The target is a DNA-binding transcriptional regulator of the GntR family from Rhizobium, possibly just one domain of it. Its binding site combines helical surface with a neighbouring loop, and the binder is a 118-residue nanobody.

Target sequence: MRTHLEVVHALSDLLRRLRLRPPSQIRFRTIANTPTTVKFSRHELLNALYALEYEGVIALHNDHSFSVLKPSSAI

Starting nanobody: QVQLQESGGGLVQPGGSLRLSCIASGRTFSISFMGWFRQVPGKERTFVSGIEWSDGSTYYVNSVKGRFTISRDRAKNTVYLQMNSLKPEDTAVYYCAASLEGDIEFYWGQGTQVTVSS

In silico complex, binder last:
């Protein structure tokens, strides 16, 4: 079983490496089918997104997208 | 850069088998992951199966587990997808995908058509 922290770390690393300028809106599918994320289930990825929202890194939207709220240097 | 060449697609009856191959060329010395996606017209490309290059760990979407087997030949920079017990719902264009170490995006092949029809 893959730990939740491993998924959060992988997703945080991906977001940092995309070098987005806040606020940047990203679709869920953009982060789901990459070399670093393709092995995670949809459920695992969503749980990691909820954790990042709780930490103030992102804001989830109801259209299968989210906004990145922190610059790559703060992730 | 890396170029990917798929082969092995075709027309097959339900219950049949096909074996897809994808050979990577170019700057292949740091390949970290290879795999397969598939796409039906009008829908987005979806993950089918992949293999980590260093340790050989395999991944499958649930709908193909037990029917498809991914394997690699590291010496040839080639990934294979053995597709058994094919169903009409497996009909799609199959794309080879590869990443180099450190990549956050895949390189893609041109695609090979697989058609499962009676």
């Amino acid at each position: 079983m893959r730990t939740h922290l491993e998924v959060v770390h992988a997703l945080s690393d991906l977001l940092r490496r995309l070098r987005l300028r806040p606020p940047s809106q990203i679709r869920f599918r953009t982060i789901a089918n990459t070399p670093t994320t393709v092995k995670f289930s949809r459920h695992e990825l969503l749980n990691a997104l909820y954790a990042l929202e709780y930490e103030g890194v992102i804001a989830l939207h109801n259209d299968h997208s989210f906004s990145v709220l922190k610059p790559s240097s703060a992730i | 850069q890396v170029q990917l060449q798929e082969s092995g697609g075709g027309l097959v009856q339900p219950g049949g088998s096909l074996r897809l191959s994808c050979i990577a060329s170019g700057r292949t010395f740091s390949i970290s992951f290879m795999g397969w996606f598939r796409q039906v017209p009008g829908k987005e490309r979806t993950f089918v199966s992949g293999i980590e290059w260093s340790d050989g760990s395999t991944y499958y979407v649930n709908s193909v587990k037990g029917r498809f087997t991914i394997s690699r030949d590291r010496a040839k920079n080639t990934v294979y997808l053995q597709m058994n017990s094919l169903k009409p719902e497996d009909t799609a264009v199959y794309y080879c995908a590869a990443s180099l170490e450190g990549d956050i995006e895949f390189y893609w092949g041109q695609g090979t058509q697989v058609t499962v029809s009676s």

Numbering runs sequentially along each chain, without an antibody scheme. All structures and outcomes here are model predictions, not experimental measurements.

At the start, the binder's CDR3 lays Ile104 against target Leu14 and Arg17, Ser99 against Pro35, and Phe106 across Thr34, Pro35 and Val38. Binder Gly102 forms a backbone hydrogen bond to target Arg17. Binder Phe33 (CDR1) and Phe47 (framework) also meet target Val38, while CDR2 residues Glu52 and Tyr59 engage target Lys39. In the framework, Phe37 touches target Asn33 and Glu44 forms a salt bridge with target Arg29.

Each trial modifies the best design so far, called the reference, and is compared with it.

## Trial 1: positions 99 and 106

For binding to the target, p.Ser99Val with p.Phe106Tyr is predicted to be very harmful. The variant cannot be placed reliably. Valine adds branching beside target Pro35, and tyrosine adds a hydroxyl to the ring covering Thr34, Pro35 and Val38. Either could crowd this loop.

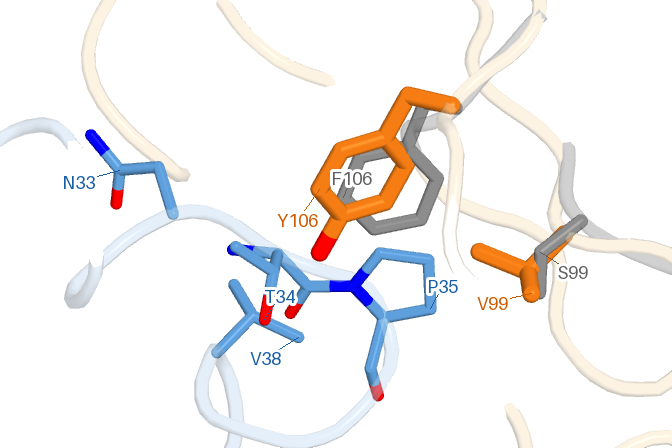
Replacements p.Ser99Val and p.Phe106Tyr, overlaid on the reference pose near target Pro35 and Val38, with old side chains gray, new ones orange and target residues blue. Dashes in these pictures mark polar contacts in a single prediction; the text counts only contacts that most of the models share.

## Trial 2: positions 33 and 106

Under p.Phe33Ile and p.Phe106Ser, the modelled interface becomes much weaker. No dependable pose emerges. Both original rings rest on target Val38, so removing them together plausibly strips away its hydrophobic cover.

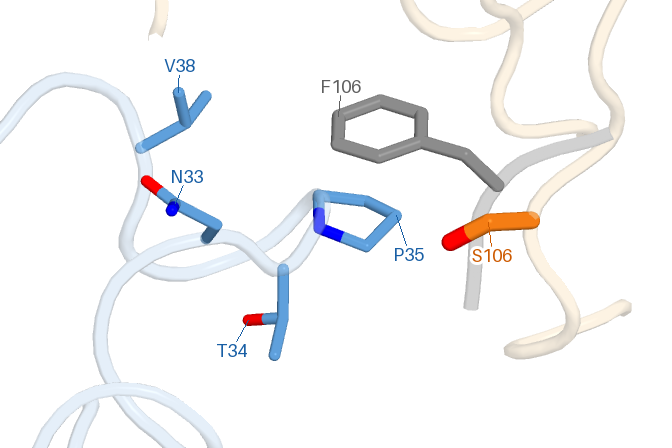
Replacement p.Phe106Ser, overlaid on the reference pose by target Thr34, Pro35 and Val38.

## Trial 3: positions 59 and 102

For p.Tyr59Lys with p.Gly102Gln, the predicted outcome is a large loss of affinity. The docking is uncertain. Lysine replaces a ring lying against target Lys39 and may repel it, although glutamine could also disturb the backbone bond to target Arg17.

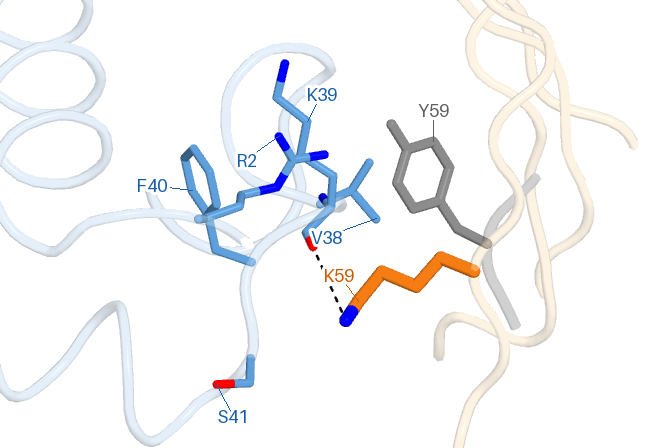
Replacement p.Tyr59Lys near target Val38, Lys39 and Phe40.

## Trial 4: positions 102 and 104

Once p.Gly102Glu and p.Ile104Ser are made, the computed interaction is severely undermined. No convincing complex forms. Glutamate might seem suited to target Arg17, but serine gives up the hydrocarbon that Ile104 sets against target Leu14 and Arg17.

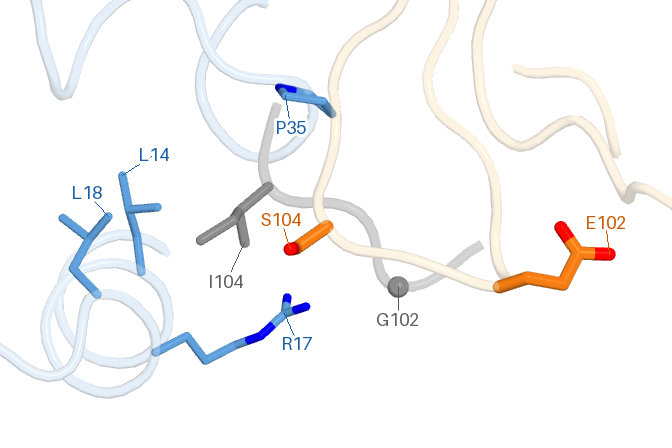
Replacements p.Gly102Glu and p.Ile104Ser, overlaid on the reference pose by target Leu14, Arg17 and Leu18.

## Trial 5: positions 102 and 104

The p.Gly102Leu, p.Ile104Glu variant is predicted to be a far weaker binder than the reference. Its placement is unresolved. Glutamate would bring charge to the nonpolar contact with target Leu14, while leucine may restrict the turn beside target Arg17.

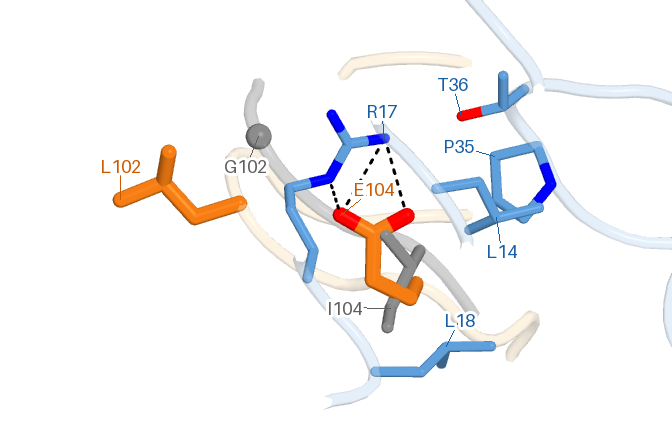
Replacements p.Gly102Leu and p.Ile104Glu near target Leu14, Arg17 and Leu18.

## Trial 6: positions 99 and 105

Carrying p.Ser99Met and p.Glu105Leu, the binder is expected to bind much less readily. There is no trustworthy pose. In the reference, Ser99 sits against target Pro35 and Glu105 only grazes it. Methionine may be too long here, though leucine's effect cannot be separated.

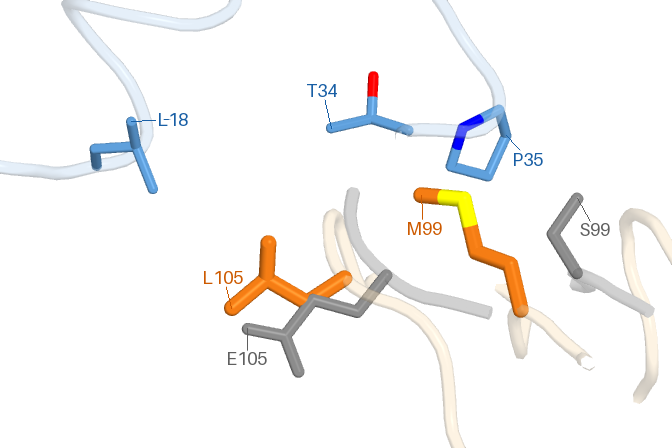
Replacements p.Ser99Met and p.Glu105Leu near target Leu18, Thr34 and Pro35.

## Trial 7: positions 103 and 104

For predicted binding, p.Asp103Glu with p.Ile104Met is harmful. Methionine keeps the contacts with target Leu14 and Arg17 and also reaches Leu18. Glutamate still brushes target Arg17 and Pro35 but loses a faint contact with Thr36. These changes do not clearly explain the decline.

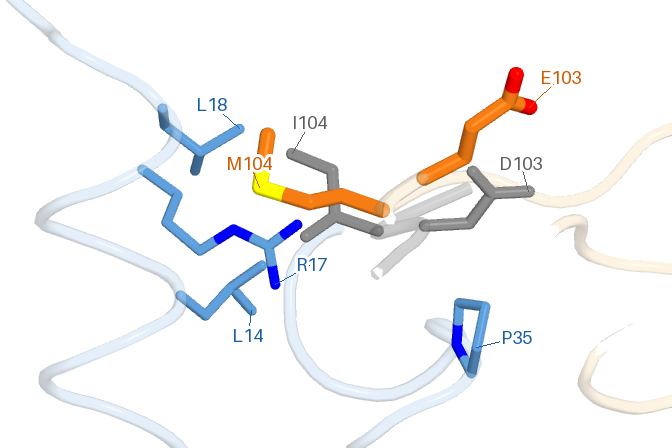
Replacements p.Asp103Glu and p.Ile104Met near target Leu14, Arg17, Leu18 and Pro35.

## Trial 8: positions 99 and 102

Under p.Ser99Ala and p.Gly102Arg, the modelled interface is about as strong as before. Alanine still meets target Pro35, suggesting that the serine hydroxyl is dispensable. Arginine retains the bond to target Arg17, which, being a backbone bond, need not depend on one side chain. The starting design remains the reference.

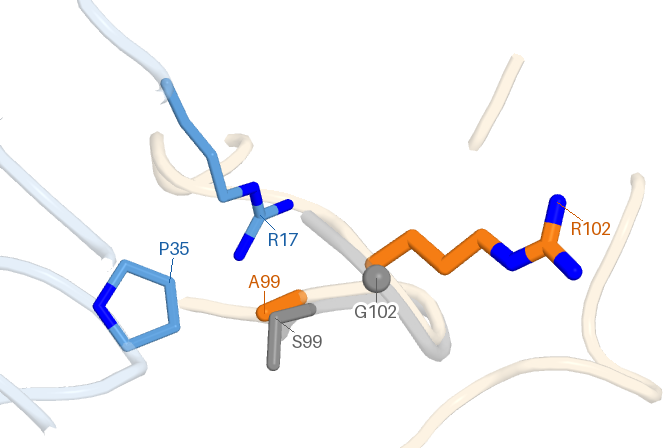
Replacements p.Ser99Ala and p.Gly102Arg near target Arg17 and Pro35.

## Trial 9: positions 29 and 33

For p.Phe29Ser with p.Phe33Tyr, the predicted outcome is a loss of affinity. Binder position 29 has no consistent target contact either way, and Tyr33 still leans on target Val38. The contacts leave the cause open: the hydroxyl may fit poorly, or Phe29 may support CDR1 internally.

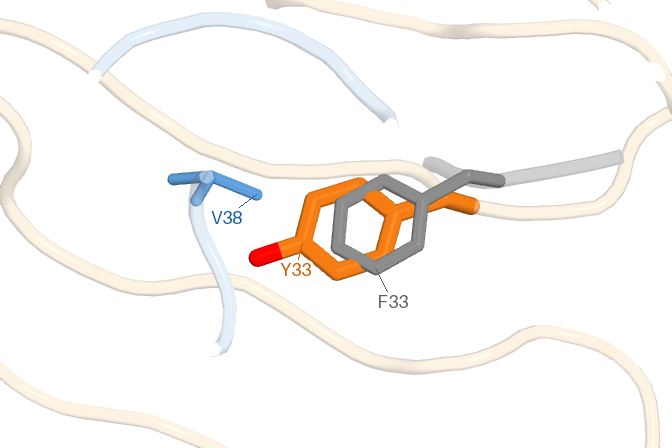
Replacement p.Phe33Tyr beside target Val38.

## Trial 10: positions 99 and 102

Once p.Ser99Gly and p.Gly102Asn are made, the computed interaction is strengthened. Oddly, both sites loosen: Gly99 only skims target Pro35, and Asn102 has a faint contact with Arg17 in place of the hydrogen bond. Binder Ile104 also leaves target Leu14, but Phe106 gains target Asn33. CDR3 may be settling more comfortably against the target loop. Both replacements enter the reference.

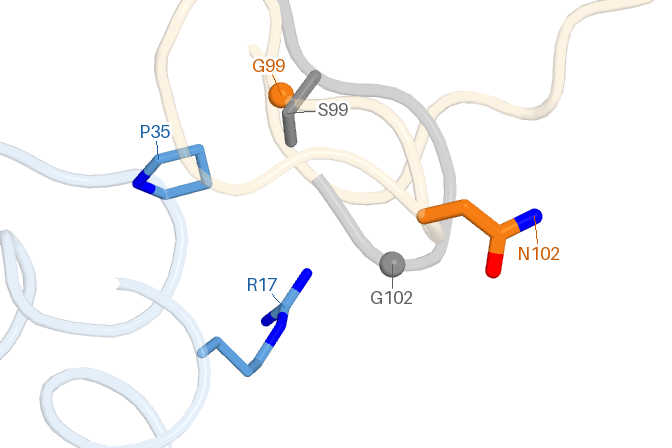
Replacements p.Ser99Gly and p.Gly102Asn near target Arg17 and Pro35.

## Trial 11: positions 102 and 106

The p.Asn102Trp, p.Phe106Met variant is predicted to bind far more weakly than the reference. It finds no secure orientation. Flexible methionine replaces the flat ring spanning target Asn33, Thr34, Pro35 and Val38, while tryptophan adds considerable bulk near target Arg17.

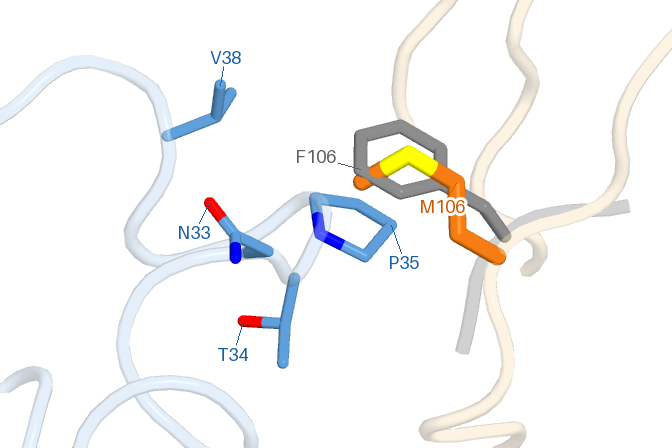
Replacement p.Phe106Met near target Asn33, Thr34, Pro35 and Val38.

## Trial 12: positions 99 and 105

With p.Gly99Asp and p.Glu105Asp, the binder is expected to engage the target much less readily. Asp99 gains a salt bridge to target Arg17 and a hydrogen bond to Thr36, while Asp105 loses the light touch on Pro35.

However, the pose shifts. Binder Phe33 and Phe37 move onto target Pro35, Phe37 also meets Thr34, and binder Phe106 loses target Asn33 and Val38. The new polar bonds apparently cannot pay for that rearrangement.

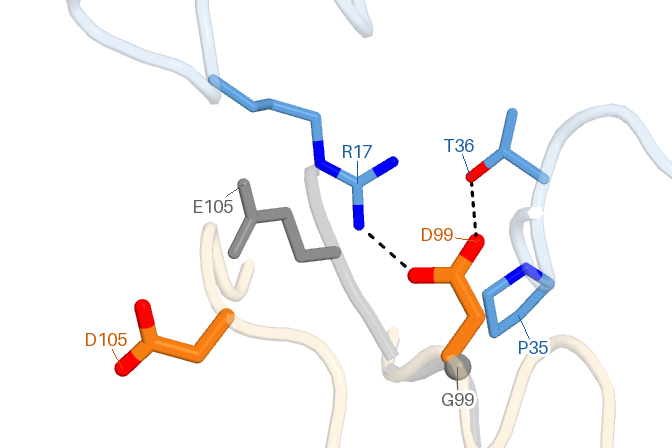
Replacements p.Gly99Asp and p.Glu105Asp near target Arg17, Pro35 and Thr36, with the old binder overlaid on the new pose.

## Trial 13: positions 105 and 106

For binding to the target, p.Glu105Trp with p.Phe106Trp is predicted to be beneficial. Where Glu105 hardly reached target Pro35, Trp105 nestles against Leu18, Thr30 and Thr34. Trp106 retains target Asn33, Thr34, Pro35 and Val38 and adds a hydrogen bond to the Asn33 backbone, although binder Phe37 loses that residue.

Indole offers both a broad nonpolar face and an NH donor, which plausibly suits this mixed surface. Neither tryptophan can be credited alone. Both join the reference, in which Asn102 shows a backbone bond to target Arg17.

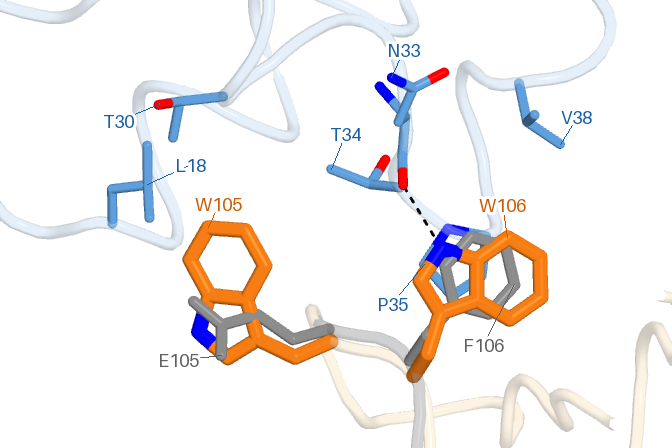
Replacements p.Glu105Trp and p.Phe106Trp near target Leu18, Thr30, Asn33, Thr34, Pro35 and Val38.

## Trial 14: positions 102 and 106

Under p.Asn102Gly and p.Trp106Tyr, the modelled interface becomes much weaker. No reliable arrangement is found. Glycine bonds to target Arg17 in the starting design, so suspicion falls more on tyrosine, which lacks the indole NH for target Asn33 and also features in trial 1.

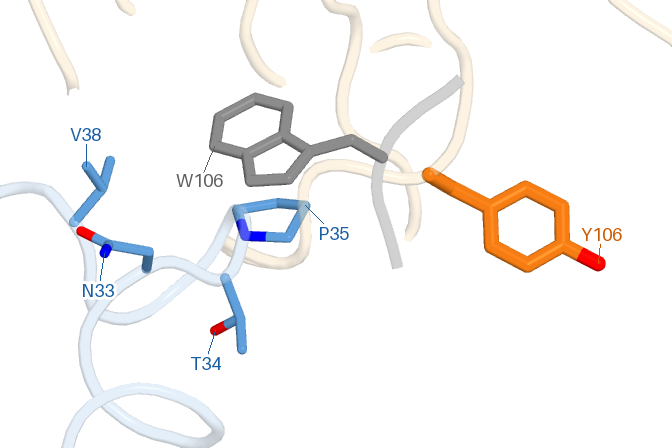
Replacement p.Trp106Tyr, overlaid on the reference pose by target Asn33, Thr34, Pro35 and Val38.

## Trial 15: positions 33 and 99

For p.Phe33Leu with p.Gly99Arg, the predicted outcome is a steep loss of affinity. The binding geometry is undetermined. Leucine removes a ring from target Val38, and arginine puts a long, charged chain beside target Pro35, where there may be little room.

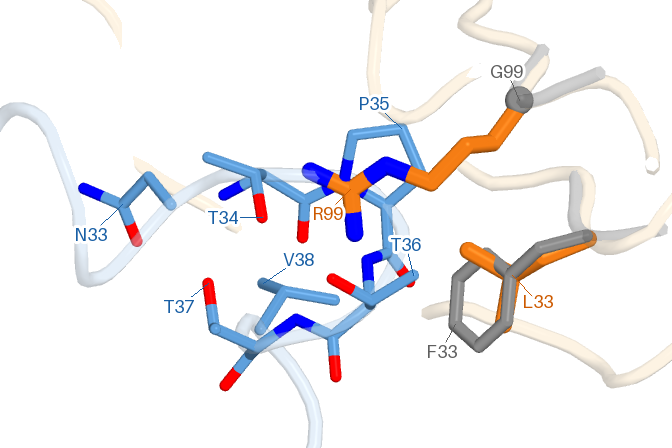
Replacements p.Phe33Leu and p.Gly99Arg, overlaid on the reference pose by target Pro35 and Val38.

## Trial 16: positions 52 and 106

Once p.Glu52Tyr and p.Trp106Asn are made, the computed interaction is badly undermined. No credible pose remains. Tyrosine cannot form the salt bridge to target Lys39, and asparagine is probably too small to cover the target loop from Asn33 to Val38.

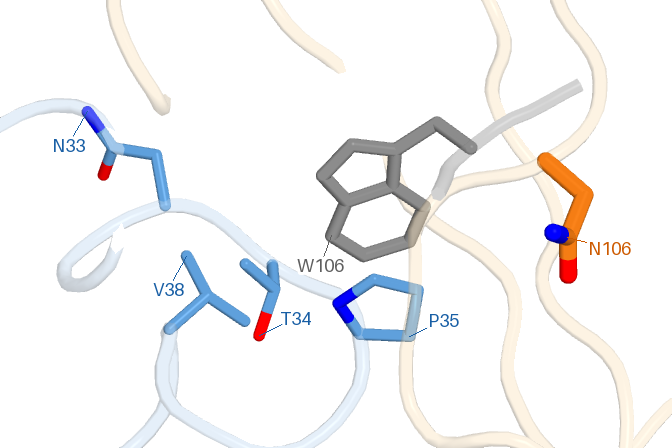
Replacement p.Trp106Asn, overlaid on the reference pose by target Asn33, Thr34, Pro35 and Val38.

## Trial 17: positions 59 and 99

The p.Tyr59Phe, p.Gly99Asn variant is predicted to be a much weaker binder than the reference. Yet Phe59 still lies against target Lys39, and Asn99 meets target Pro35 more fully than glycine does. The contacts do not explain the drop, though it fits the pattern of larger residues at binder position 99.

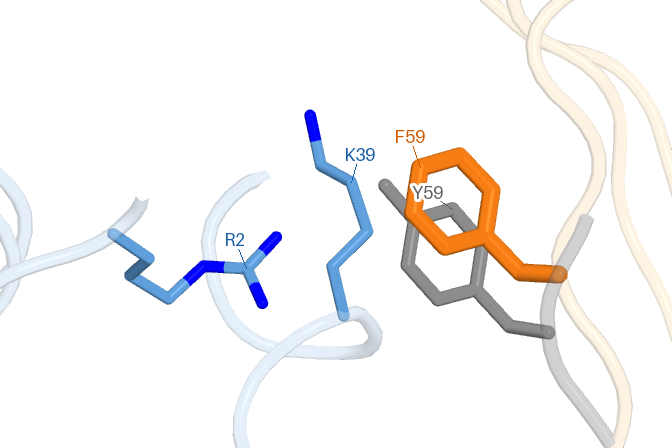
Replacement p.Tyr59Phe near target Arg2 and Lys39.

## Trial 18: positions 33 and 102

Given p.Phe33Trp and p.Asn102Asp, the binder is expected to bind far less readily. Its position on the target is uncertain. Tryptophan may overfill the space at target Val38, or aspartate may alter the turn that bonds to target Arg17.

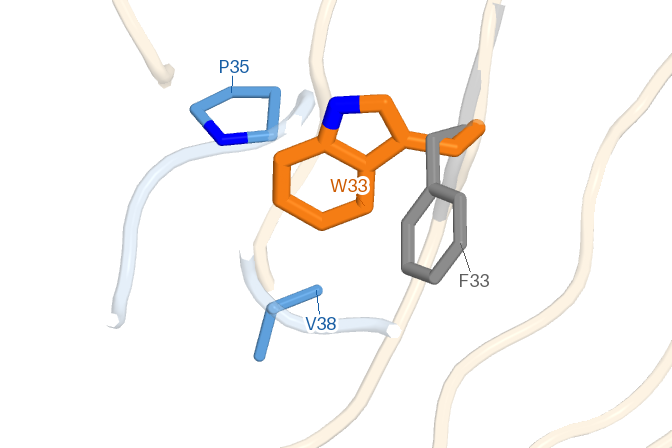
Replacement p.Phe33Trp, overlaid on the reference pose by target Pro35 and Val38.

## What the target wants

The best design comes from trial 13 and carries p.Ser99Gly, p.Gly102Asn, p.Glu105Trp and p.Phe106Trp. It is predicted to bind better than the start, with moderate confidence in the interface.

Final sequence: QVQLQESGGGLVQPGGSLRLSCIASGRTFSISFMGWFRQVPGKERTFVSGIEWSDGSTYYVNSVKGRFTISRDRAKNTVYLQMNSLKPEDTAVYYCAAGLENDIWWYWGQGTQVTVSS

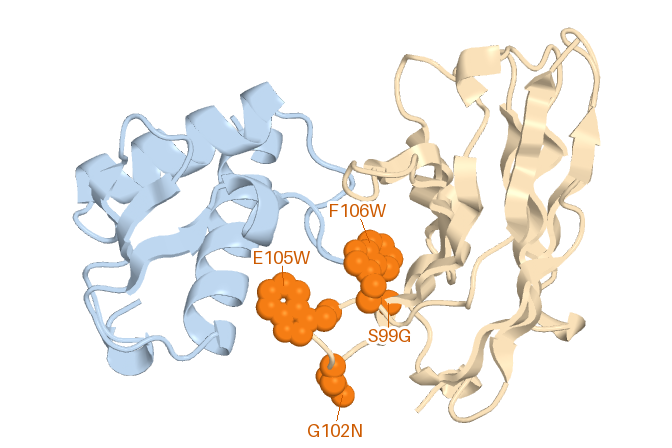
The final complex, with the target pale blue, the binder pale orange and side chains differing from the start as orange spheres.

Every trial pairs two replacements, so preferences at single positions are inferences. The predictions favor a hydrophobic CDR3 core: Trp106 over target Asn33, Thr34, Pro35 and Val38, Trp105 against target Leu18, Thr30 and Thr34, and Ile104 against target Arg17 and Leu18. Binder position 99 does best small, as glycine, alanine or serine. Position 102 contributes through its backbone and accommodates glycine, arginine or asparagine.

Around that core, the predictions favor keeping binder Phe33 on target Val38, and Glu52 and Tyr59 at target Lys39. Framework Phe47 and Glu44, which meet target Val38 and Arg29 respectively, persist but are untested. The predictions argue against anything larger than serine at binder position 99, polar residues at 104, and tyrosine or nonaromatic residues at 106, as well as new salt bridges that come with a displaced aromatic core.